# Fitting a helical minibinder to a cro/C1-type domain

We start with an 89-residue minibinder that rests its first two helices against the target, an HTH cro/C1-type domain-containing protein from an unclassified Phenylobacterium. All the structures and binding effects we discuss are model predictions, and experiments might tell a different story.

Target sequence: MTQDPIDVVIGEAVRARRIEIGVSQNALAKALGLSFQQIQKYELGGNRIATSRLIHIARVLQCKITDFIPEDDR

Starting binder: SREAYRRVMERLVDFDEDELDRMAMEFLKKHRDPEQRRRVIRVVIRSARHLRRVLSSSDGTASSLARMRRLAREERAELRALLAELRAQ

This is the structural model for those sequences.
Amino acid sequence: MTQDPIDVVIGEAVRARRIEIGVSQNALAKALGLSFQQIQKYELGGNRIATSRLIHIARVLQCKITDFIPEDDR
Amino acid sequence: SREAYRRVMERLVDFDEDELDRMAMEFLKKHRDPEQRRRVIRVVIRSARHLRRVLSSSDGTASSLARMRRLAREERAELRALLAELRAQ
Repeated sequence: MTQDPIDVVIGEAVRARRIEIGVSQNALAKALGLSFQQIQKYELGGNRIATSRLIHIARVLQCKITDFIPEDDR
Repeated sequence: SREAYRRVMERLVDFDEDELDRMAMEFLKKHRDPEQRRRVIRVVIRSARHLRRVLSSSDGTASSLARMRRLAREERAELRALLAELRAQ
């Protein structure tokens, strides 16, 4: 299975924002009702994040989903 | 076995990423300058990307594990040095 470069970029953006506001992977997982492993896979681009899930992540991380999207694709 | 070494390297990469995140978050609690914050976060993301790339291309040997351990220590040391530099400003 080949990772989509866009999914990797989005995952890295989620990780960057999470670190920026001081949220651990466990805290993010708990807030979303997901396992720690699921959050790890998202941040690695290993599992594609559904749009609804990305909206929930943005709410927890106090930002907009467009903050996770490369400038050229907003 | 190669499987065993590969699993150890995967755990090491996971640990290193957690350590880098924790180090960065501790610093960011006390430092609000946007440029400093961006520099710290960029180093963490770059370091994680580097170790994942090495893991992906690893042949799963004891030598690969030893190299991975050295790289992980170097990445943590690099972040620690940046944080010390920024604290001195």

On binder helix 1, D21 forms salt bridges with the target's R15 and R18. Binder D21, M25 and L28 all touch target I19, and M25 also reaches the target's loop at G22 and V23.

On binder helix 2, R37 hydrogen-bonds to the backbone of target E20. Binder I41 lies against target A16 and E20, and binder I45 against target E12 and R15. Farther along, binder R49 pairs with target E12, and binder R52 leans on target L44.

We compare each variant with the template, meaning the best design so far. Swaps always refer to binder residues.

## 1. R52->D

Our first variant, R52->D, is predicted to bind far worse. The long arginine rests on target L44, whereas with aspartate the binder has no reliable placement. Aspartate is short, oppositely charged and a poor helix former, so the trouble may lie in what arrives as much as in what leaves.

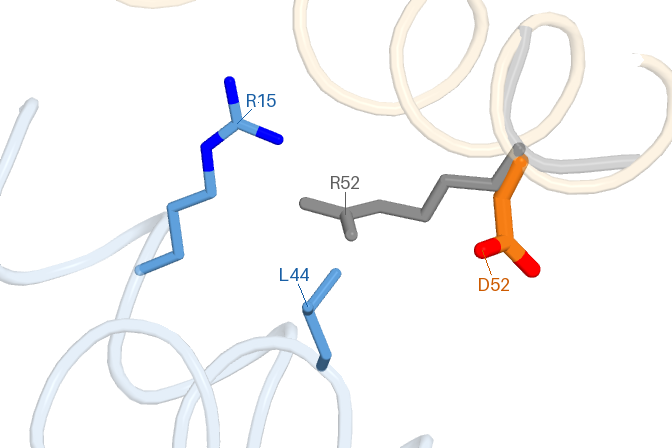
R52->D is overlaid on the template's pose, with the old side chain gray, the new one orange, and target R15 and L44 blue. In every panel, a dashed line is a polar contact in that particular model; the text follows the consensus of the predictions, so the two can differ.

## 2. D21->I/R37->E/I41->F/V44->I

Together, D21->I/R37->E/I41->F/V44->I are predicted to weaken binding greatly, and no convincing complex emerges. Isoleucine cannot make binder D21's salt bridges, and glutamate at 37 puts an acid near target E20. Positions 41 and 44 both grow, the first against target A16 and E20, the second where valine only grazes target R15 and I19. Repulsion and crowding are plausible, but we cannot separate them.

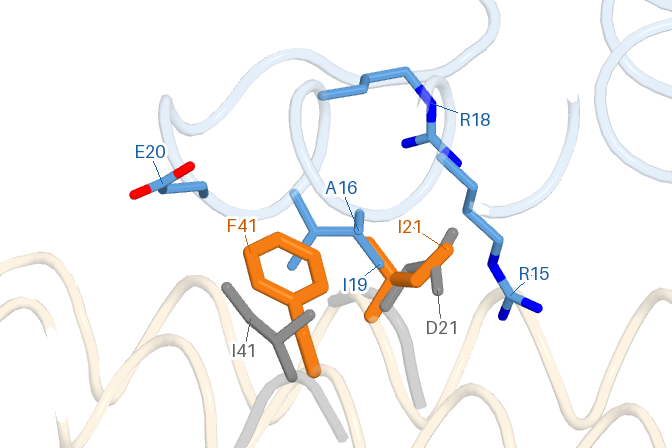
D21->I and I41->F are laid onto the template's pose beside target R15, A16, R18, I19 and E20.

## 3. A24->H

With A24->H, the design is predicted to bind much worse. The alanine just brushes target I19, yet histidine leaves the binding arrangement uncertain. Perhaps there is room here for a methyl group but not for a polar ring.

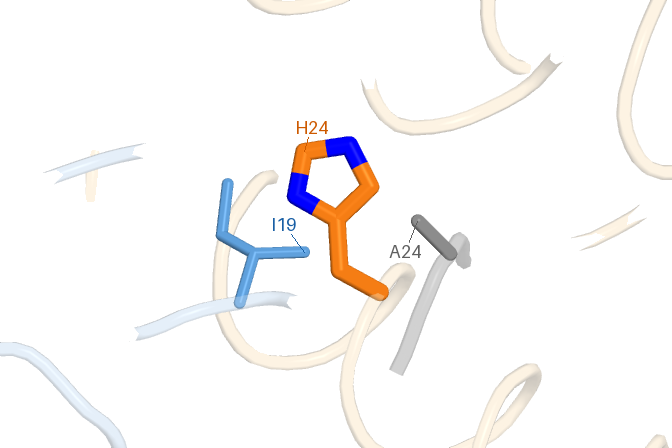
A24->H is shown next to target I19.

## 4. M25->L

The swap M25->L is predicted to strengthen binding. Leucine keeps methionine's contacts with target I19, G22 and V23 and adds target S24. Its branched, less flexible side chain may fit this junction of helix and loop more neatly.

The binder also shifts: its M9, L12 and V13 meet target G46, L44 and Q40, respectively, while its R52 leaves target L44. Some of the benefit could come from that repositioning. We carry L25 forward in the new template.

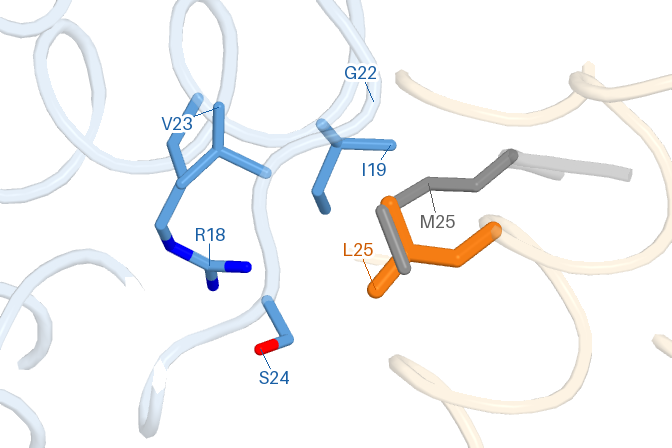
M25->L appears with target R18, I19, G22, V23 and S24.

## 5. L28->A

Next comes L28->A, which is predicted to bind far worse. Leucine covers part of target I19, and the alanine variant finds no dependable seat. A methyl group probably cannot reach far enough to shield that hydrophobic side chain from water.

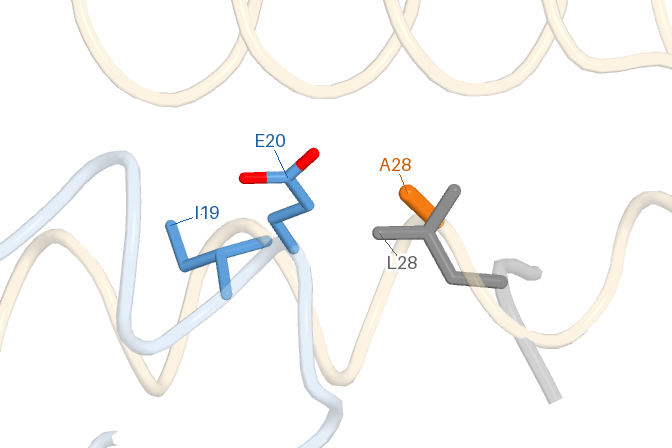
L28->A is superimposed on the template's pose near target I19 and E20.

## 6. A24->G

A24->G is predicted to weaken binding sharply. Glycine removes the methyl that lightly touches target I19, and the complex becomes ill defined. Glycine also tends to loosen helices. Taken with histidine, this suggests that binder position 24 needs something small that still supports a helix.

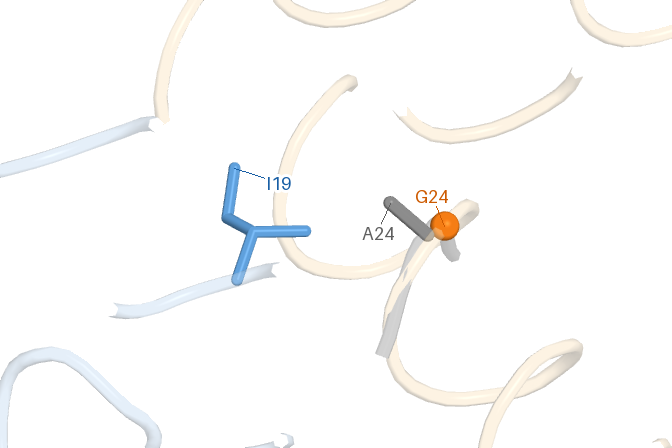
A24->G is drawn alongside target I19.

## 7. K29->R

The K29->R variant is predicted to bind worse. Neither lysine nor arginine has a lasting contact with the target. Elsewhere, binder M9 loses target G46, and binder I41 loses a contact with target I19 that it has in this template. The local contacts do not explain why.

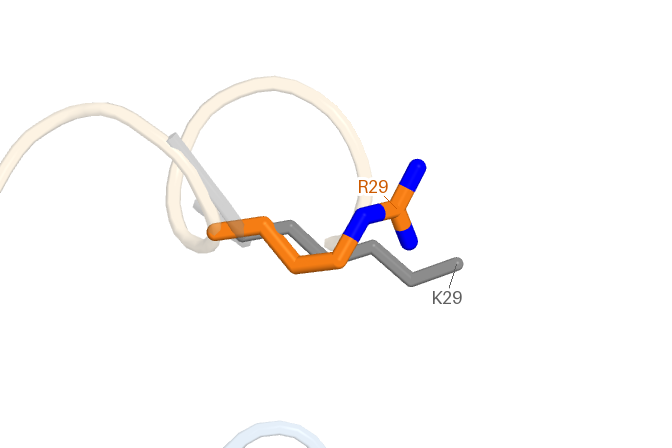
K29->R is shown with no target residue near enough to draw.

## 8. E17->Q/D21->L/I41->M/V44->K

Combining E17->Q/D21->L/I41->M/V44->K gives a design predicted to bind much worse, with no trustworthy placement. In the template, binder E17 and D21 both pair with target R15, and D21 also pairs with target R18. Both acids disappear here. Methionine changes the shape facing target A16, I19 and E20, and lysine puts a charge where valine meets target I19. Any of these could contribute.

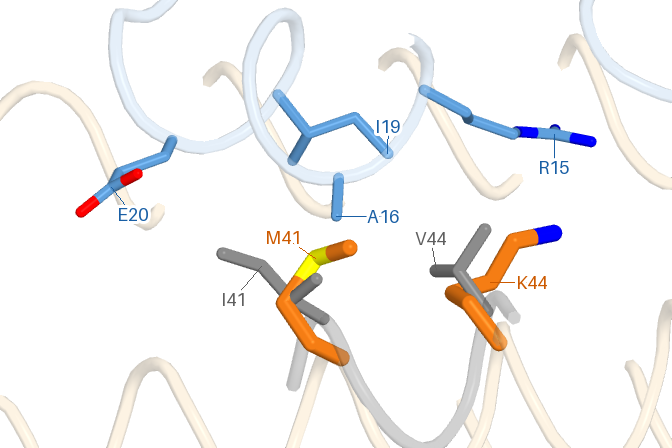
I41->M and V44->K are overlaid on the template's pose with target R15, A16, I19 and E20.

## 9. R37->A

On its own, R37->A is predicted to weaken binding severely. Arginine donates a hydrogen bond to the backbone of target E20, which alanine's side chain cannot do, and the binder no longer settles in a clear position. We can infer that arginine's reach and charge help secure this edge of the interface.

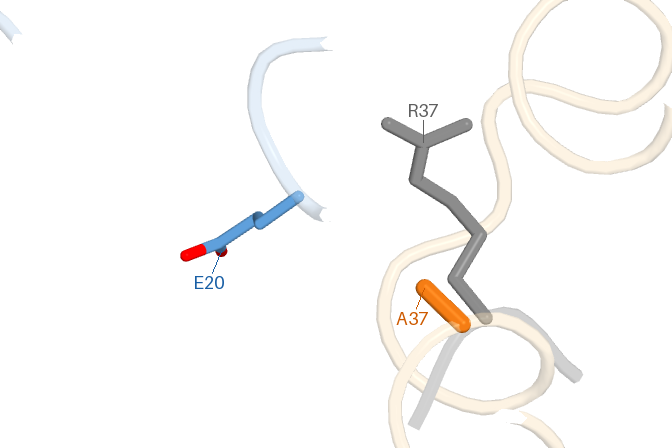
R37->A is placed on the template's pose beside target E20.

## 10. I41->P

With I41->P, we have a variant predicted to bind far worse. Isoleucine sits against target A16, I19 and E20, while proline yields no credible complex. Proline lacks the backbone hydrogen that a helix needs, so it probably distorts binder helix 2 in the middle of the interface.

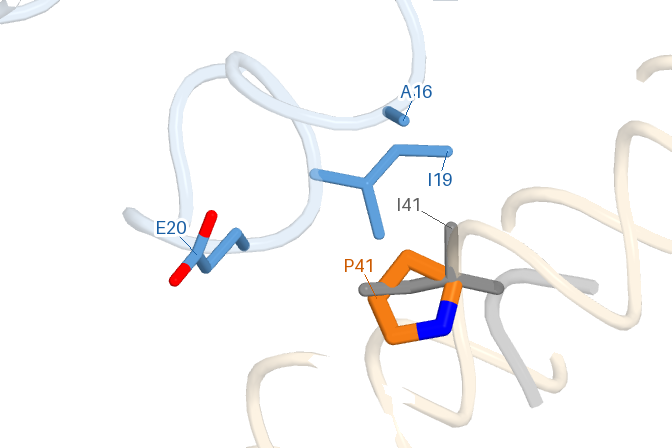
I41->P is seen with target A16, I19 and E20.

## 11. A24->H/L25->A/V44->W/I45->V

The set A24->H/L25->A/V44->W/I45->V is predicted to weaken binding greatly, leaving the docking unresolved. Histidine at 24 is already harmful alone in variant 3. Alanine at 25 cuts back the side chain facing the target's loop, tryptophan at 44 may crowd target I19, and valine shortens the residue facing target E12, R15 and A16. A joint result like this cannot tell us that every swap is harmful.

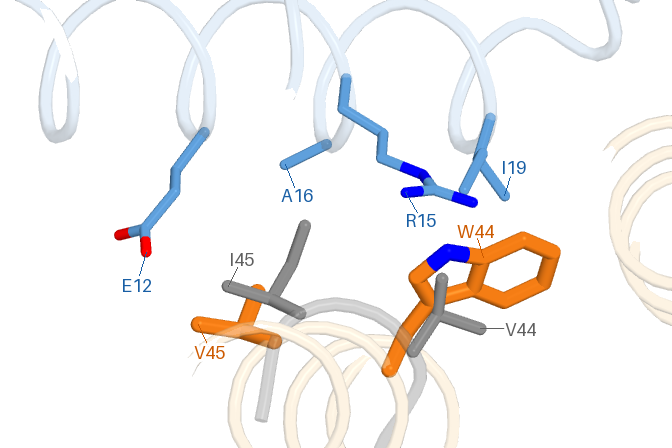
I45->V and V44->W are laid onto the template's pose near target E12, R15, A16 and I19.

## 12. D14->Q/K29->R/I41->A/A48->I

Now we take D14->Q/K29->R/I41->A/A48->I, and it is predicted to bind better. Alanine at 41 still touches target A16, I19 and E20, despite its smaller size. Isoleucine at 48 lies against target R15, where alanine only skims target R15 and L44. Binder position 14 gains a faint touch on target Q40 and L44, and position 29 stays out of steady contact.

The binder moves, too. Its D18 now hydrogen-bonds to target Q40, and its R37 and R38 press against target E20, while its M9, L12 and V13 give up their contacts. Less bulk at 41 and more at 48 may seat helix 2 more snugly, though no swap is isolated. All four enter the template, including K29->R, which is unfavorable alone in variant 7.

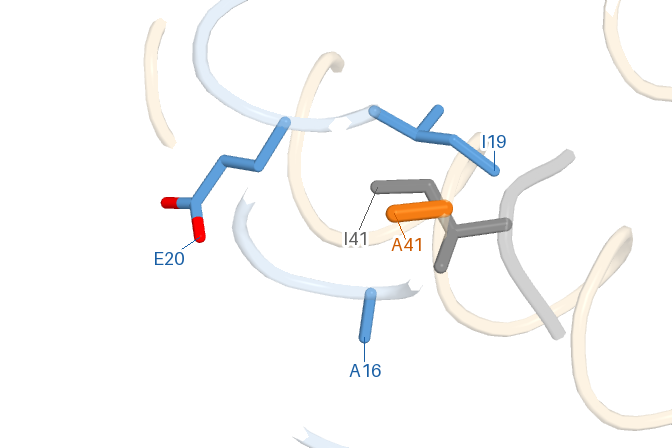
I41->A is shown facing target A16, I19 and E20.

## 13. D18->T/L28->A/R37->Y/R49->M

The variant D18->T/L28->A/R37->Y/R49->M is predicted to bind much worse, and its position on the target is unclear. The outgoing residues supply, in order, a hydrogen bond to target Q40, cover for target I19, a grip on target E20 and a salt bridge to target E12. Given variant 5, the loss of leucine might be enough by itself.

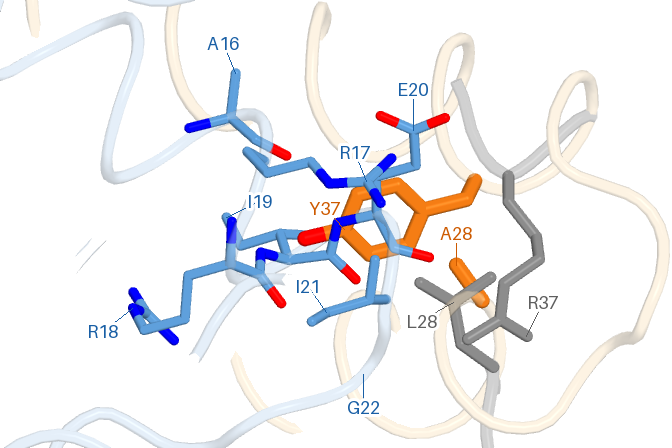
R37->Y and L28->A are superimposed on the template's pose along target residues A16 through G22.

## 14. V8->E

V8->E is predicted to leave binding essentially unchanged. Neither side chain steadily engages the target, which probably explains why the new charge matters so little. The template keeps valine.

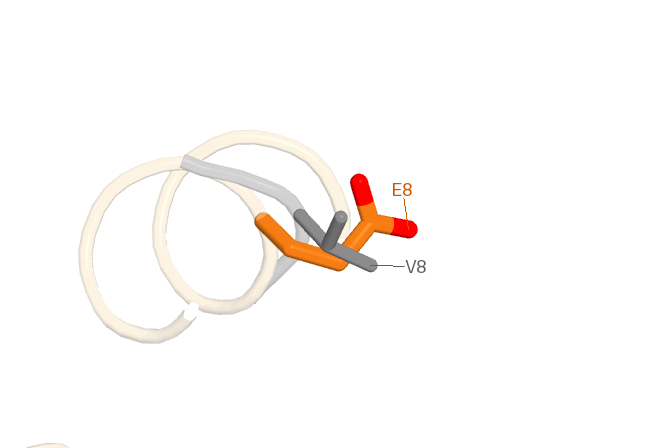
V8->E appears without target residues, as none is close enough to draw.

## 15. R11->E

Reversing a charge with R11->E gives about the same predicted binding. This position also lacks a persistent target contact before and after, so there seems to be no pairing to disturb. We keep arginine.

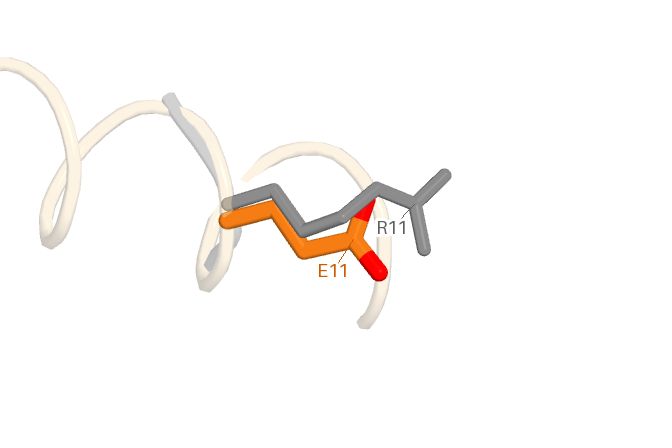
R11->E is pictured with no target residue in drawing range.

## 16. E17->R/D21->M/R37->S/R49->Y

Applied together, E17->R/D21->M/R37->S/R49->Y are predicted to weaken binding drastically. No reliable arrangement remains, so we reason from the template. Methionine cannot replace binder D21's salt bridges to target R15 and R18, nor tyrosine binder R49's bridge to target E12. Serine is probably too short to hold target E20. Position 17, which grazes target R15 and L44, turns positive as well. The individual costs are unknown.

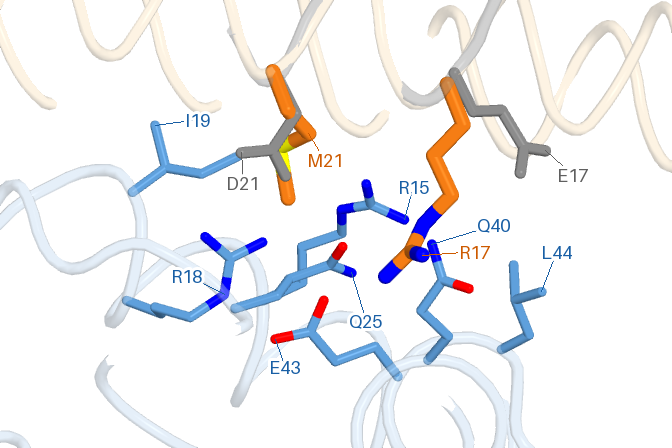
D21->M and E17->R are overlaid on the template's pose among target R15, R18, I19, Q25, Q40, E43 and L44.

## 17. I45->V

Removing one carbon with I45->V is predicted to strengthen binding. Valine touches the same target residues as isoleucine: E12, R15 and A16. Meanwhile, binder D21 loses its salt bridge to target R15 but also escapes the like charge of target E43. The smaller side chain may permit an adjustment that eases this repulsion. V45 joins the template, and we see why it is worth testing a swap outside a group such as variant 11.

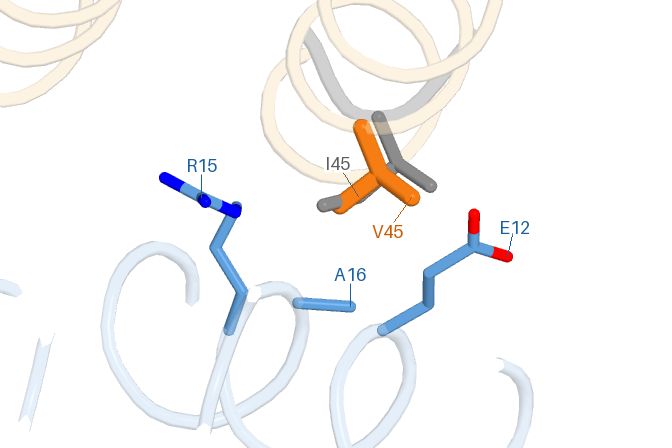
I45->V is drawn against target E12, R15 and A16.

## 18. E17->R/R38->K/R49->E/R52->S

With E17->R/R38->K/R49->E/R52->S, the design is predicted to bind about as well as the template. Arginine at 17 makes fuller contact with target L44, while serine at 52 retains only a trace of the contact that arginine has there in this template. Lysine at 38 still touches target E20, and glutamate at 49 touches target E12, but both salt bridges vanish. Gains may offset losses, or those bridges may contribute little. None of these swaps is kept.

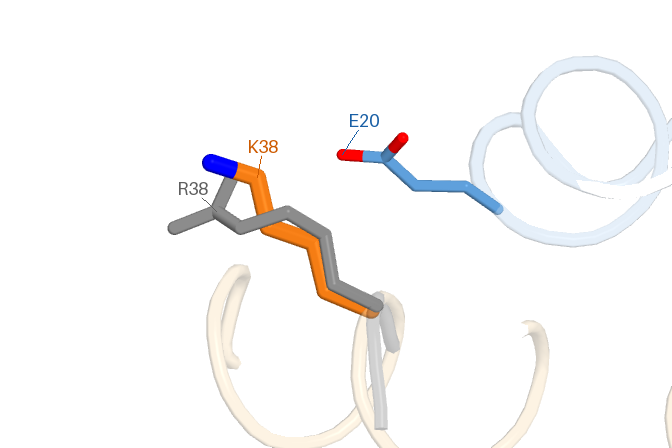
R38->K is shown beside target E20.

## 19. R6->L/A41->V/S57->G/E75->R

The combination R6->L/A41->V/S57->G/E75->R is predicted to bind worse. Only position 41 steadily touches the target, and valine retains alanine's partners, target A16, I19 and E20. However, binder R37 and R38 stop resting against target E20, R38 loses its salt bridge, and binder D21 again approaches target E43. Valine may wedge the helix outward, although indirect effects from the other swaps remain possible.

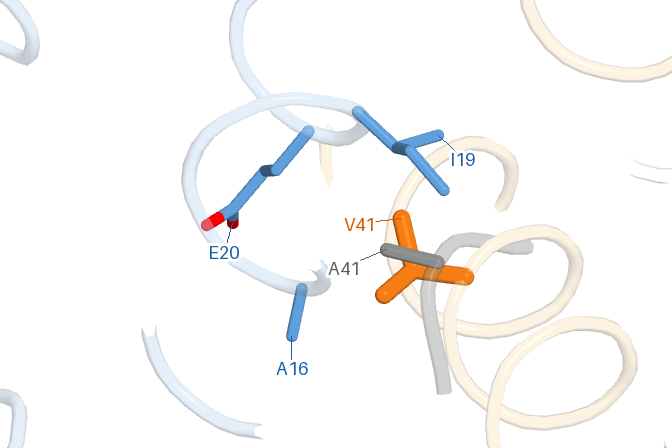
A41->V appears with target A16, I19 and E20.

## The resulting design and what this target wants

Our best design is variant 17, which is predicted to bind far better than the starting binder. It carries D14->Q/M25->L/K29->R/I41->A/I45->V/A48->I.

Final binder: SREAYRRVMERLVQFDEDELDRMALEFLRKHRDPEQRRRVARVVVRSIRHLRRVLSSSDGTASSLARMRRLAREERAELRALLAELRAQ

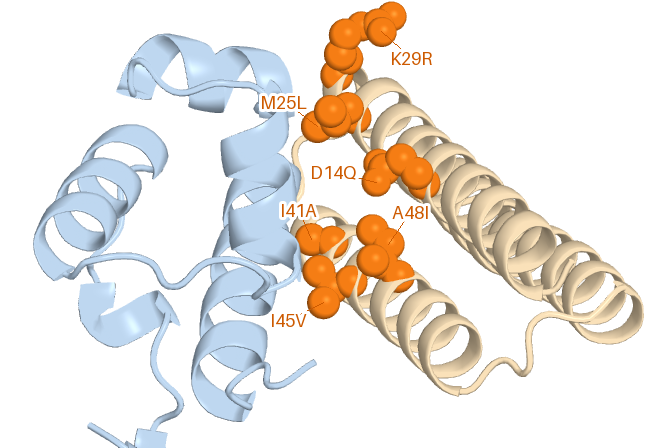
The whole final complex has the target in pale blue and the binder in pale orange, with side chains that differ from the start as orange spheres.

The predictions favor a carefully sized hydrophobic surface around target A16 and I19. Binder L28, A41 and V44 surround that isoleucine, with a small alanine at binder position 24, and leucine at 25 suits the target's G22 to S24 loop. Along binder helix 2, valine is preferred to isoleucine at 45. Alanine at 41 and isoleucine at 48 also appear favorable, although that evidence comes from grouped swaps.

Around this center, the predictions favor long, positive side chains near target E20, above all binder R37 with its bond to the target's backbone. The best design also places binder D21 against target R18 and binder D18 against target Q40, though neither is tested alone. The salt bridges from binder R38 and R49 look more negotiable.

What should we avoid? The predictions argue against cutting binder L28 or R37 down to alanine, and against histidine or glycine at 24, proline at 41 and aspartate at 52. Bulky residues at 41, and bulky or charged ones at 44, are suspect too. Adding acids at binder positions 8 and 11, which make no steady target contact, is predicted to gain us little.